Interviewer: The target is a DUF6957 domain-containing protein: MSNIDVQDIIGPSAVMQGSSVELHEAIRITKERFPGQSFCVVEDWVWLDLDAPDLITEELASEGQQPVMLLVFNALYDSSSSANHHWFRSTPLVEFNDGMFFLTAYKLYVLLGPGRRKTMSLSAVVRLF

The starting minibinder is: RVLAVEFKDDYYYIYLKYKGIFVFAFIKVDSNEPSFSRDGFSEEDIKEIKKIIREFVKELQAQ

This is the structural model for those sequences.
């Protein structure tokens, strides 16, 4: 599914502010704060609040996770060499810190600039890949 | 071990945990090929997850 098609499916959404720090500073702070952690510094992102079946929300909570995922349209820096060609979706949120650190079980996403926030059903998000 | 299933517009949405990892999958009602994120899974894991989903759908359609 192309970036244009995904943007149309998401549609209107609220503005949500990430960090205003510059890319090099974001990398420096992240390496200092989370030494050895795999991370990705991102812009043009969407915070997805997931409307999921109650049992799924309960099971996520039992694992310390929240029904929230991140869509990313631009990765400015990736500490591993894994690349998604157009856009990618995170795994569920574990913890969000300092208005910029979106921590998941596998990777930390450092949110720069303004992004978007929207509620979507889990089934709709699953169809996005 | 399937946690939940939803059916919308000829797709099953199957939500399970495999080796402690959440798998959020979808499969068209007439298809034998489920779609889900392969991150964190070996080829053997992926094969087993597909088997679990296929068997679950087969049981649903037999009811």
């Amino acid at each position: 599914m192309s970036n244009i098609d995904v943007q149309d499916i998401i549609g209107p959404s609220a503005v949500m502010q990430g960090s205003s720090v510059e890319l090099h500073e974001a990398i420096r702070i992240t390496k200092e704060r989370f030494p050895g952690q795999s991370f990705c510094v991102v812009e043009d992102w969407v915070w997805l609040d997931l409307d999921a079946p109650d049992l799924i929300t309960e099971e996520l909570a039992s694992e310390g996770q929240q029904p929230v995922m991140l869509l990313v349209f631009n990765a400015l820096y990736d500490s591993s060499s894994s690349a998604n060609h157009h856009w990618f979706r995170s795994t569920p949120l574990v913890e969000f810190n300092d208005g910029m650190f979106f921590l998941t079980a596998y990777k930390l996403y450092v949110l720069l600039g303004p992004g978007r926030r929207k509620t979507m059903s889990l089934s709709a998000v699953v169809r996005l890949f | 071990r399937v946690l939940a299933v939803e059916f919308k517009d000829d797709y099953y949405y199957i939500y399970l945990k495999y080796k402690g990892i959440f798998v959020f999958a979808f499969i068209k009602v007439d298809s034998n090929e489920p779609s889900f994120s392969r991150d964190g899974f070996s080829e053997e894991d992926i094969k087993e997850i597909k088997k679990i989903i296929r068997e679950f759908v087969k049981e649903l359609q037999a009811q």

Designer: All structures and binding outcomes here come from computational prediction, with no laboratory measurement.

Interviewer: The first design makes p.Phe26His, p.Ser37Asp and p.Gly40His in the binder. Phe26, on strand 3, touches the target's Val126 and Arg127. Of the loop residues, Ser37 grazes target Arg89 and Gly40 has no steady partner. What happens?

Designer: Predicted binding is much stronger, so this becomes the template, the best design so far and the base for further changes. His26 keeps the old contacts and hydrogen-bonds to the target's Val126 backbone, which phenylalanine's ring cannot do. Asp37 forms a salt bridge with target Arg89, and His40 rests against target Tyr106. Each could contribute, but they arrive together.

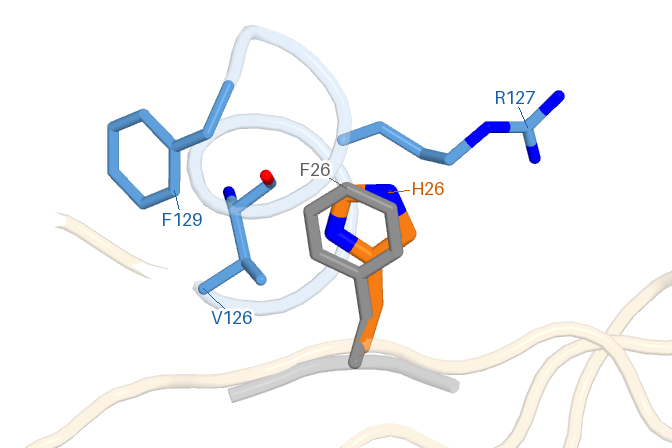
The p.Phe26His change beside target Val126, Arg127 and Phe129, with the old side chain gray, the new one orange and target residues blue. Each close-up shows one of several predicted models, with close polar atoms joined by dashes; only those that persist from model to model count as bonds in the text.

Interviewer: What about p.Tyr13Val with p.Val57Ala? Tyr13, on strand 2, touches target Ser123, Val126 and Arg127, hydrogen-bonding to the arginine. Val57, in the binder's helix, makes no steady target contact.

Designer: The pair is predicted to be very damaging. Val13 no longer reaches target Arg127, and binder His26 loses its backbone hydrogen bond. Valine is probably too short, even though binder Tyr11 picks up a bond to that arginine.

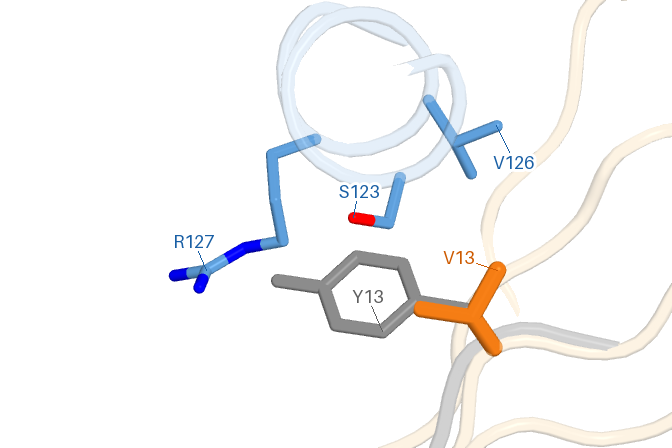
The p.Tyr13Val change beside target Ser123, Val126 and Arg127.

Interviewer: Also on strand 2, Tyr11 touches target Arg127, and Tyr15 lies against target Pro53, Ile56 and Leu122. How do p.Tyr11Asp and p.Tyr15Trp fare?

Designer: They are expected to hurt badly. The binder cannot be placed reliably, so there are no contacts to explain why.

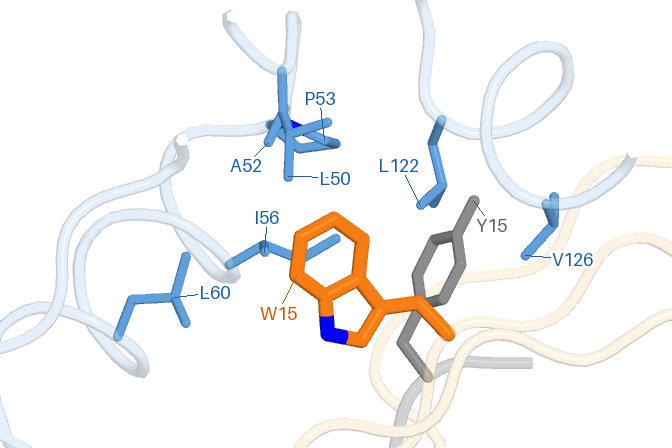
The p.Tyr15Trp change among target residues including Pro53, Ile56 and Leu122.

Interviewer: Next come p.Leu3Val, p.Lys17Gly and p.Phe24Met, on strands 1, 2 and 3. Leu3 touches target Ile56 and Glu59, Lys17 forms salt bridges with target Glu59 and Glu63, and Phe24 meets target Ile56, Met69 and Leu122.

Designer: Predicted binding is far weaker. Val3 keeps its partners, but Gly17 loses the salt bridges, and Met24 trades target Ile56 and Leu122 for Val125, Val126 and Phe129. Lost charge pairing and altered hydrophobic packing are both plausible causes.

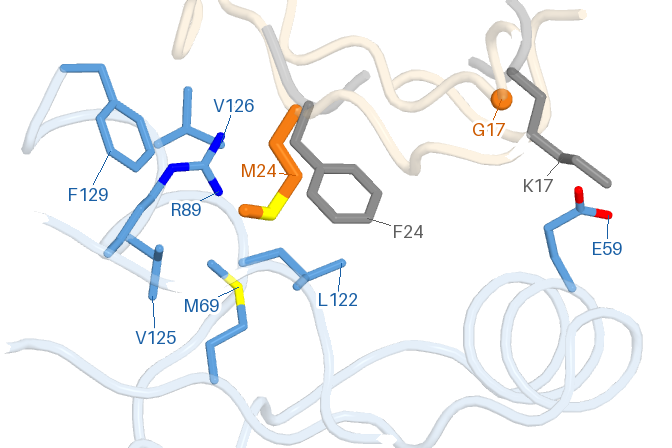
The p.Phe24Met and p.Lys17Gly changes with target residues including Glu59, Met69 and Val126.

Interviewer: And p.Tyr11Phe with p.Phe22Tyr? Tyr11 leans on target Arg127, while Phe22, on strand 3, covers target Glu59, Leu60 and Glu63.

Designer: That is predicted to impair binding. Phe11 keeps its contact. Tyr22 hydrogen-bonds to target Glu59 but leaves Glu63, and binder Lys17 no longer lies against that same Glu59. The new hydrogen bonding may not repay the disturbed packing.

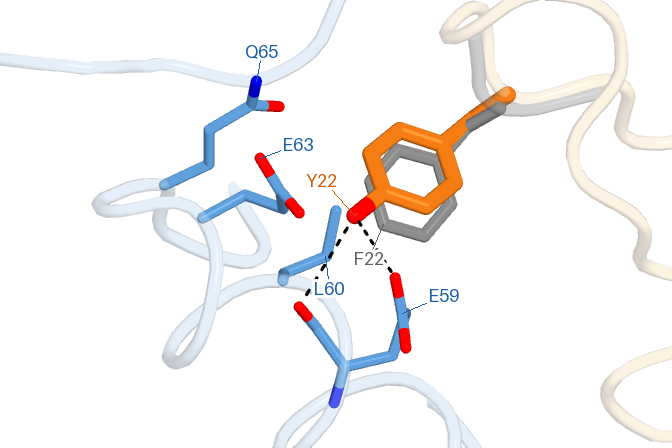
The p.Phe22Tyr change beside target Glu59, Leu60, Glu63 and Gln65.

Interviewer: Take p.Phe24Trp and p.His40Gln. Phe24 sits against target Ile56, Met69 and Leu122, and His40 against target Tyr106.

Designer: Predicted binding is weaker. Trp24 reaches target Leu50 and Pro92 but gives up Ile56, while Gln40 only brushes target Thr91 and Tyr106. The larger ring may fit less well, or the looser loop contact may be the cost.

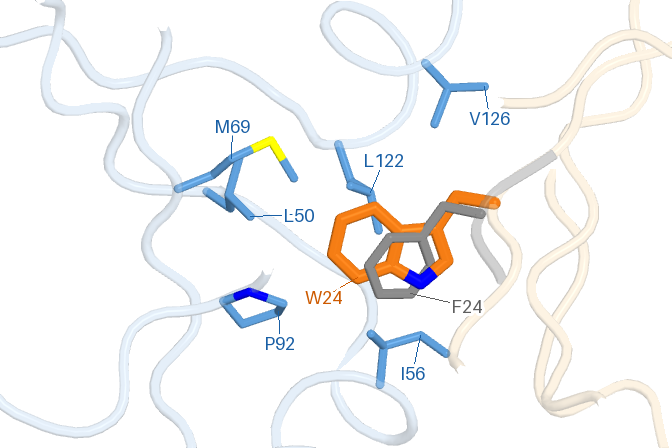
The p.Phe24Trp change among target residues including Leu50, Ile56, Met69 and Pro92.

Interviewer: What of p.Tyr15Phe, p.His26Arg and p.Gln61Arg? Tyr15 touches target Pro53, Ile56 and Leu122, His26 bonds to the target's Val126 backbone, and the binder's helical Gln61 has no steady partner.

Designer: Together they are predicted to be highly damaging. No dependable binding arrangement emerges. Arg26 might be repelled by the target's Arg127, but that is only a guess from the charges.

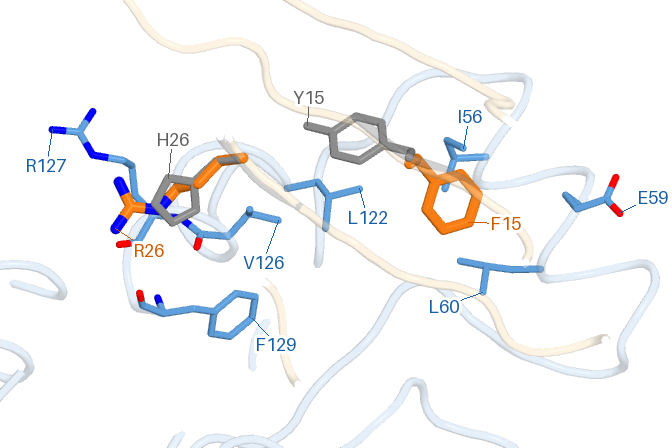
The p.Tyr15Phe and p.His26Arg changes laid onto the template's pose, with target residues including Ile56, Leu122, Val126 and Arg127.

Interviewer: Glu6, on strand 1, touches target Pro53, and Phe22 covers target Glu59, Leu60 and Glu63. What follows from p.Glu6Ser and p.Phe22Leu?

Designer: Much weaker predicted binding, with the binder's position uncertain. Leucine may be a poor substitute for the broad ring, though its effect cannot be separated from the serine's.

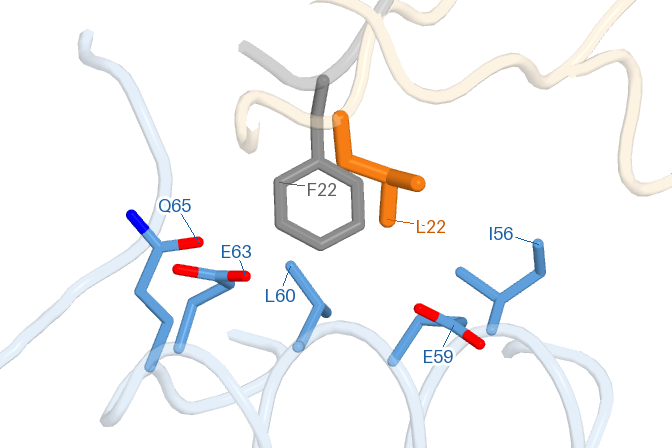
The p.Phe22Leu change with target residues including Glu59, Leu60 and Glu63.

Interviewer: Another design combines p.Lys17Ile, p.Phe22Met and p.Asp37Pro. Lys17 and Phe22 both engage target Glu59 and Glu63, and Asp37 pairs with target Arg89.

Designer: This is expected to hurt greatly. The modelled complex is too uncertain to read, but neither isoleucine nor proline can form a salt bridge, which may be part of the reason.

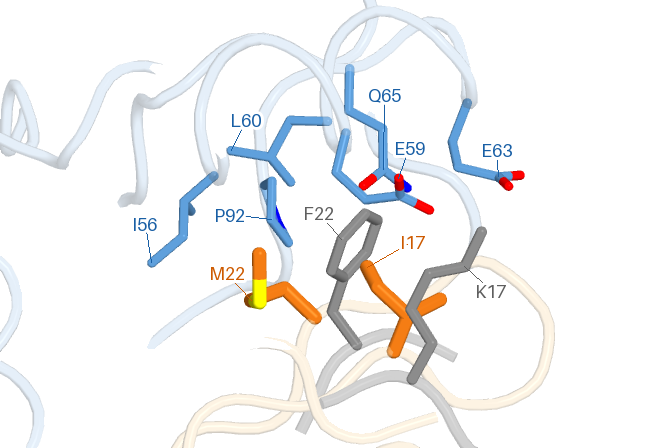
The p.Phe22Met and p.Lys17Ile changes with target residues including Glu59, Leu60 and Glu63.

Interviewer: How about p.Tyr13Leu, p.Ile21Arg and p.His26Tyr? Tyr13 bonds to target Arg127, Ile21 on strand 3 touches target Tyr106, and His26 bonds to the target's Val126 backbone.

Designer: They are predicted to impair binding severely. Leu13 loses target Arg127, and Tyr26 stays in contact without the backbone bond. Arg21 gains a hydrogen bond to target Tyr106 and binder Tyr11 gains one to target Arg127, apparently without making up the loss.

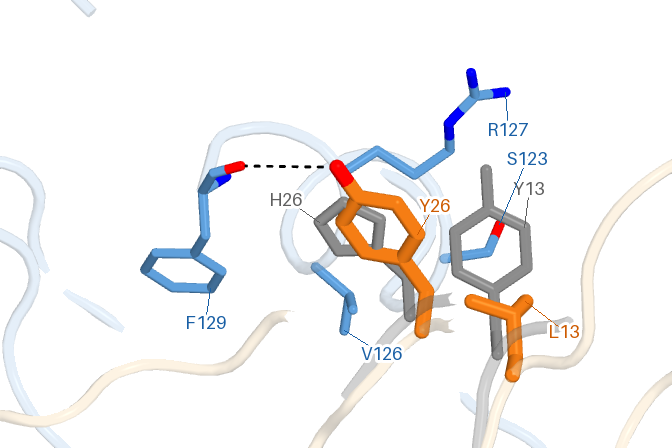
The p.His26Tyr and p.Tyr13Leu changes beside target Ser123, Val126, Arg127 and Phe129.

Interviewer: Consider p.Tyr15Phe, p.Lys17Leu and p.His26Ser. On the target, the old tyrosine touches Pro53, Ile56 and Leu122, the lysine Glu59 and Glu63, and the histidine Val126 and Arg127.

Designer: Predicted binding is far weaker, and the binder sits differently. Phe15 now meets target Val125 and Val126, Leu17 meets target Leu60, and Ser26 just grazes target Phe129. The removed polar groups may help set the template's orientation.

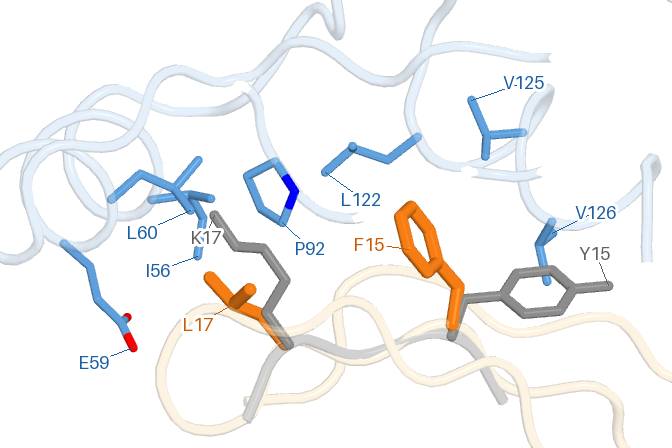
The p.Tyr15Phe and p.Lys17Leu changes, with the old binder laid onto the new pose, near target residues including Leu60, Val125 and Val126.

Interviewer: What if p.Tyr11Phe accompanies p.Tyr13Val? Both tyrosines touch target Arg127, with Tyr13 supplying a hydrogen bond.

Designer: The combination is predicted to be damaging. Phe11 hardly reaches the arginine, and Val13 touches it without a hydrogen bond. Binder Asp9 gains a salt bridge to it, perhaps why the setback is milder than in the earlier Val13 design.

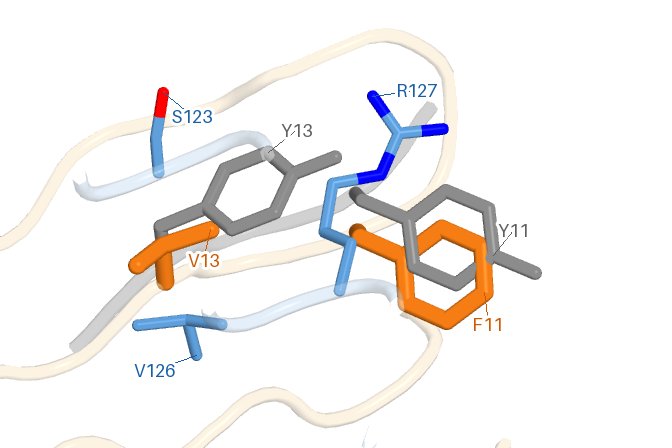
The p.Tyr13Val and p.Tyr11Phe changes beside target Ser123, Val126 and Arg127.

Interviewer: And p.Phe24Leu with p.His40Tyr, where Phe24 meets target Ile56, Met69 and Leu122, and His40 meets target Tyr106?

Designer: They are expected to hurt a great deal. Both keep something of the old chemistry, yet the binder finds no reliable placement, leaving the cause unresolved.

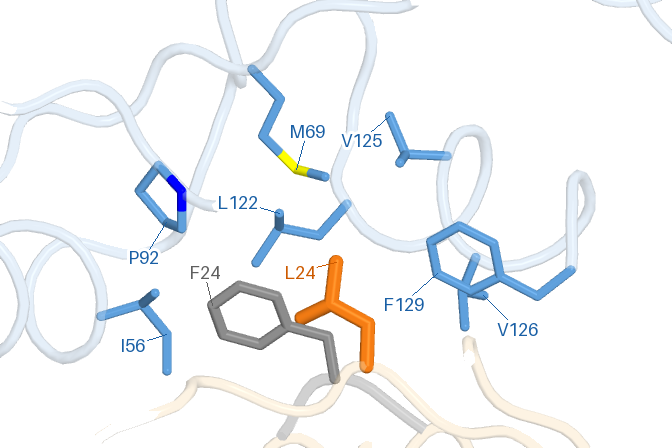
The p.Phe24Leu change among target residues including Ile56, Met69 and Leu122.

Interviewer: Then p.Ile21Lys and p.Glu43Lys. Ile21 touches target Tyr106, and Glu43, in the binder's helix, has no steady target contact.

Designer: This pair is predicted to improve binding, and both changes join the template. Lys21 only skims target Tyr106, Lys43 has no steady partner, and binder Asp37 keeps its salt bridge to target Arg89 but loses the close packing. The contacts do not explain the gain. Added positive charge might suit a target that is acidic overall.

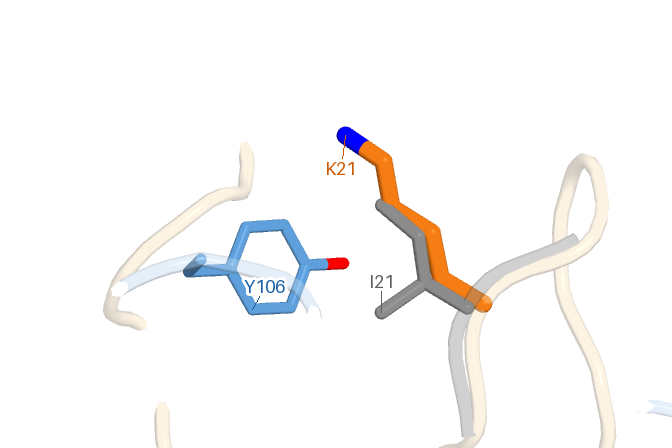
The p.Ile21Lys change beside target Tyr106.

Interviewer: On that template, what do p.Leu3Phe and p.Phe24Tyr do? Leu3 touches target Ile56 and Glu59, and Phe24 touches target Ile56, Met69 and Leu122.

Designer: Predicted binding is much weaker. Phe3 keeps its partners, but Tyr24 exchanges target Ile56 and Leu122 for Pro92 and Val126. A hydroxyl may be hard to accommodate in this hydrophobic patch.

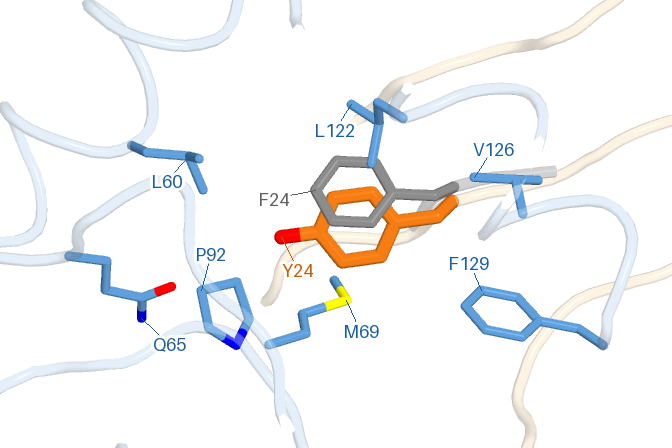
The p.Phe24Tyr change among target residues including Met69, Pro92 and Val126.

Interviewer: Suppose p.Phe24Tyr comes with p.Ala4Leu instead. Ala4, on strand 1, touches target Ile56, as binder Phe24 does.

Designer: That too is predicted to be very damaging. Leu4 adds target Pro53 and Leu55, while binder Glu6 and Tyr15 lose that proline. Tyr24 again leaves target Ile56, which casts suspicion on the tyrosine, though neither design isolates it.

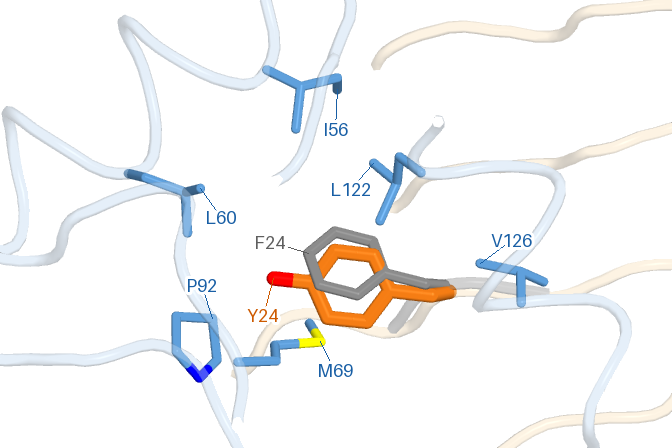
The p.Phe24Tyr change among target residues including Ile56, Met69, Leu122 and Val126.

Interviewer: What about p.Ala4Gln, p.Glu6Arg and p.Ala25Val? Ala4 touches target Ile56, Glu6 touches target Pro53, and Ala25, on strand 3, grazes target Val126.

Designer: They are predicted to impair binding sharply. Gln4 leaves target Ile56 and joins binder Arg6 against target Pro53, while Val25 remains marginal. Crowding near the proline is possible, but the contacts explain little of so large a loss.

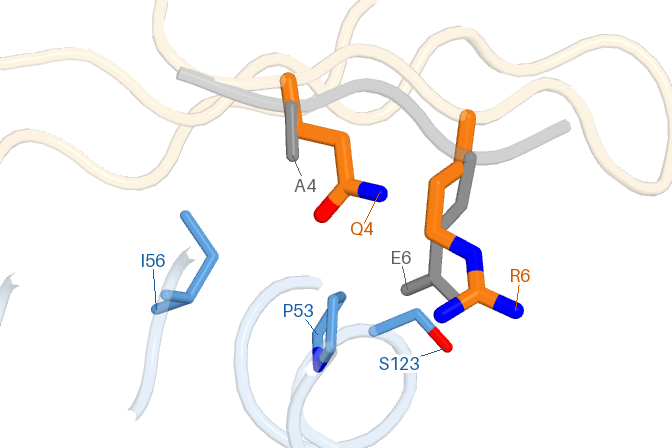
The p.Ala4Gln and p.Glu6Arg changes beside target Pro53, Ile56 and Ser123.

Interviewer: And p.Lys8Gln, p.Tyr13Ile and p.His40Ser? Lys8, on strand 1, hydrogen-bonds to target Ser123, Tyr13 bonds to target Arg127, and His40 rests on target Tyr106.

Designer: Predicted binding is far weaker. Gln8 preserves its bond, but Ile13 cannot, Ser40 loses steady contact, and binder His26 loses its backbone bond. The changes at binder positions 13 and 40 seem the likelier causes.

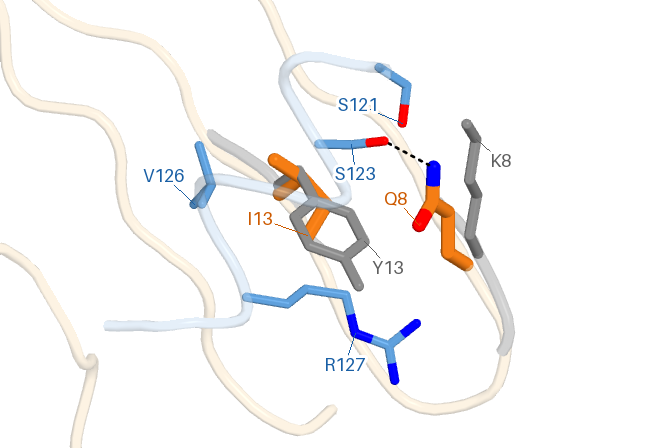
The p.Tyr13Ile and p.Lys8Gln changes beside target Ser121, Ser123, Val126 and Arg127.

Interviewer: Which design comes out best overall?

Designer: The one carrying p.Ile21Lys, p.Phe26His, p.Ser37Asp, p.Gly40His and p.Glu43Lys. Its interface is modelled with confidence, and its predicted binding is much stronger than at the start. Its sequence is: RVLAVEFKDDYYYIYLKYKGKFVFAHIKVDSNEPSFDRDHFSKEDIKEIKKIIREFVKELQAQ

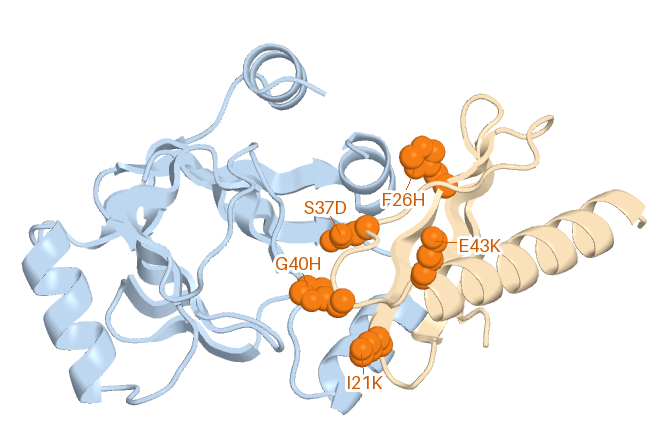
The whole final complex, with the target pale blue, the binder pale orange and side chains that differ from the start as orange spheres.

Interviewer: So what does this target want from a binder?

Designer: The predictions favor an aromatic sheet face, with binder Tyr15 and Phe24 against target Ile56 and Leu122, and binder Phe22 over target Leu60. Around it they favor matched polar groups: binder Tyr13 bonding to target Arg127, binder His26 to the target's Val126 backbone, a positive residue at binder position 17 for target Glu59 and Glu63, and a negative one at binder position 37 for target Arg89. Binder His40 beside target Tyr106 belongs to a favored combination, as do the binder's lysines at 21 and 43.

They disfavor designs that make binder Tyr13 aliphatic, remove the charge of Lys17, enlarge Ala4, or replace Tyr15, Phe22 or Phe24, even with similar rings. Since every design changes several residues at once, each preference for a single position remains an inference.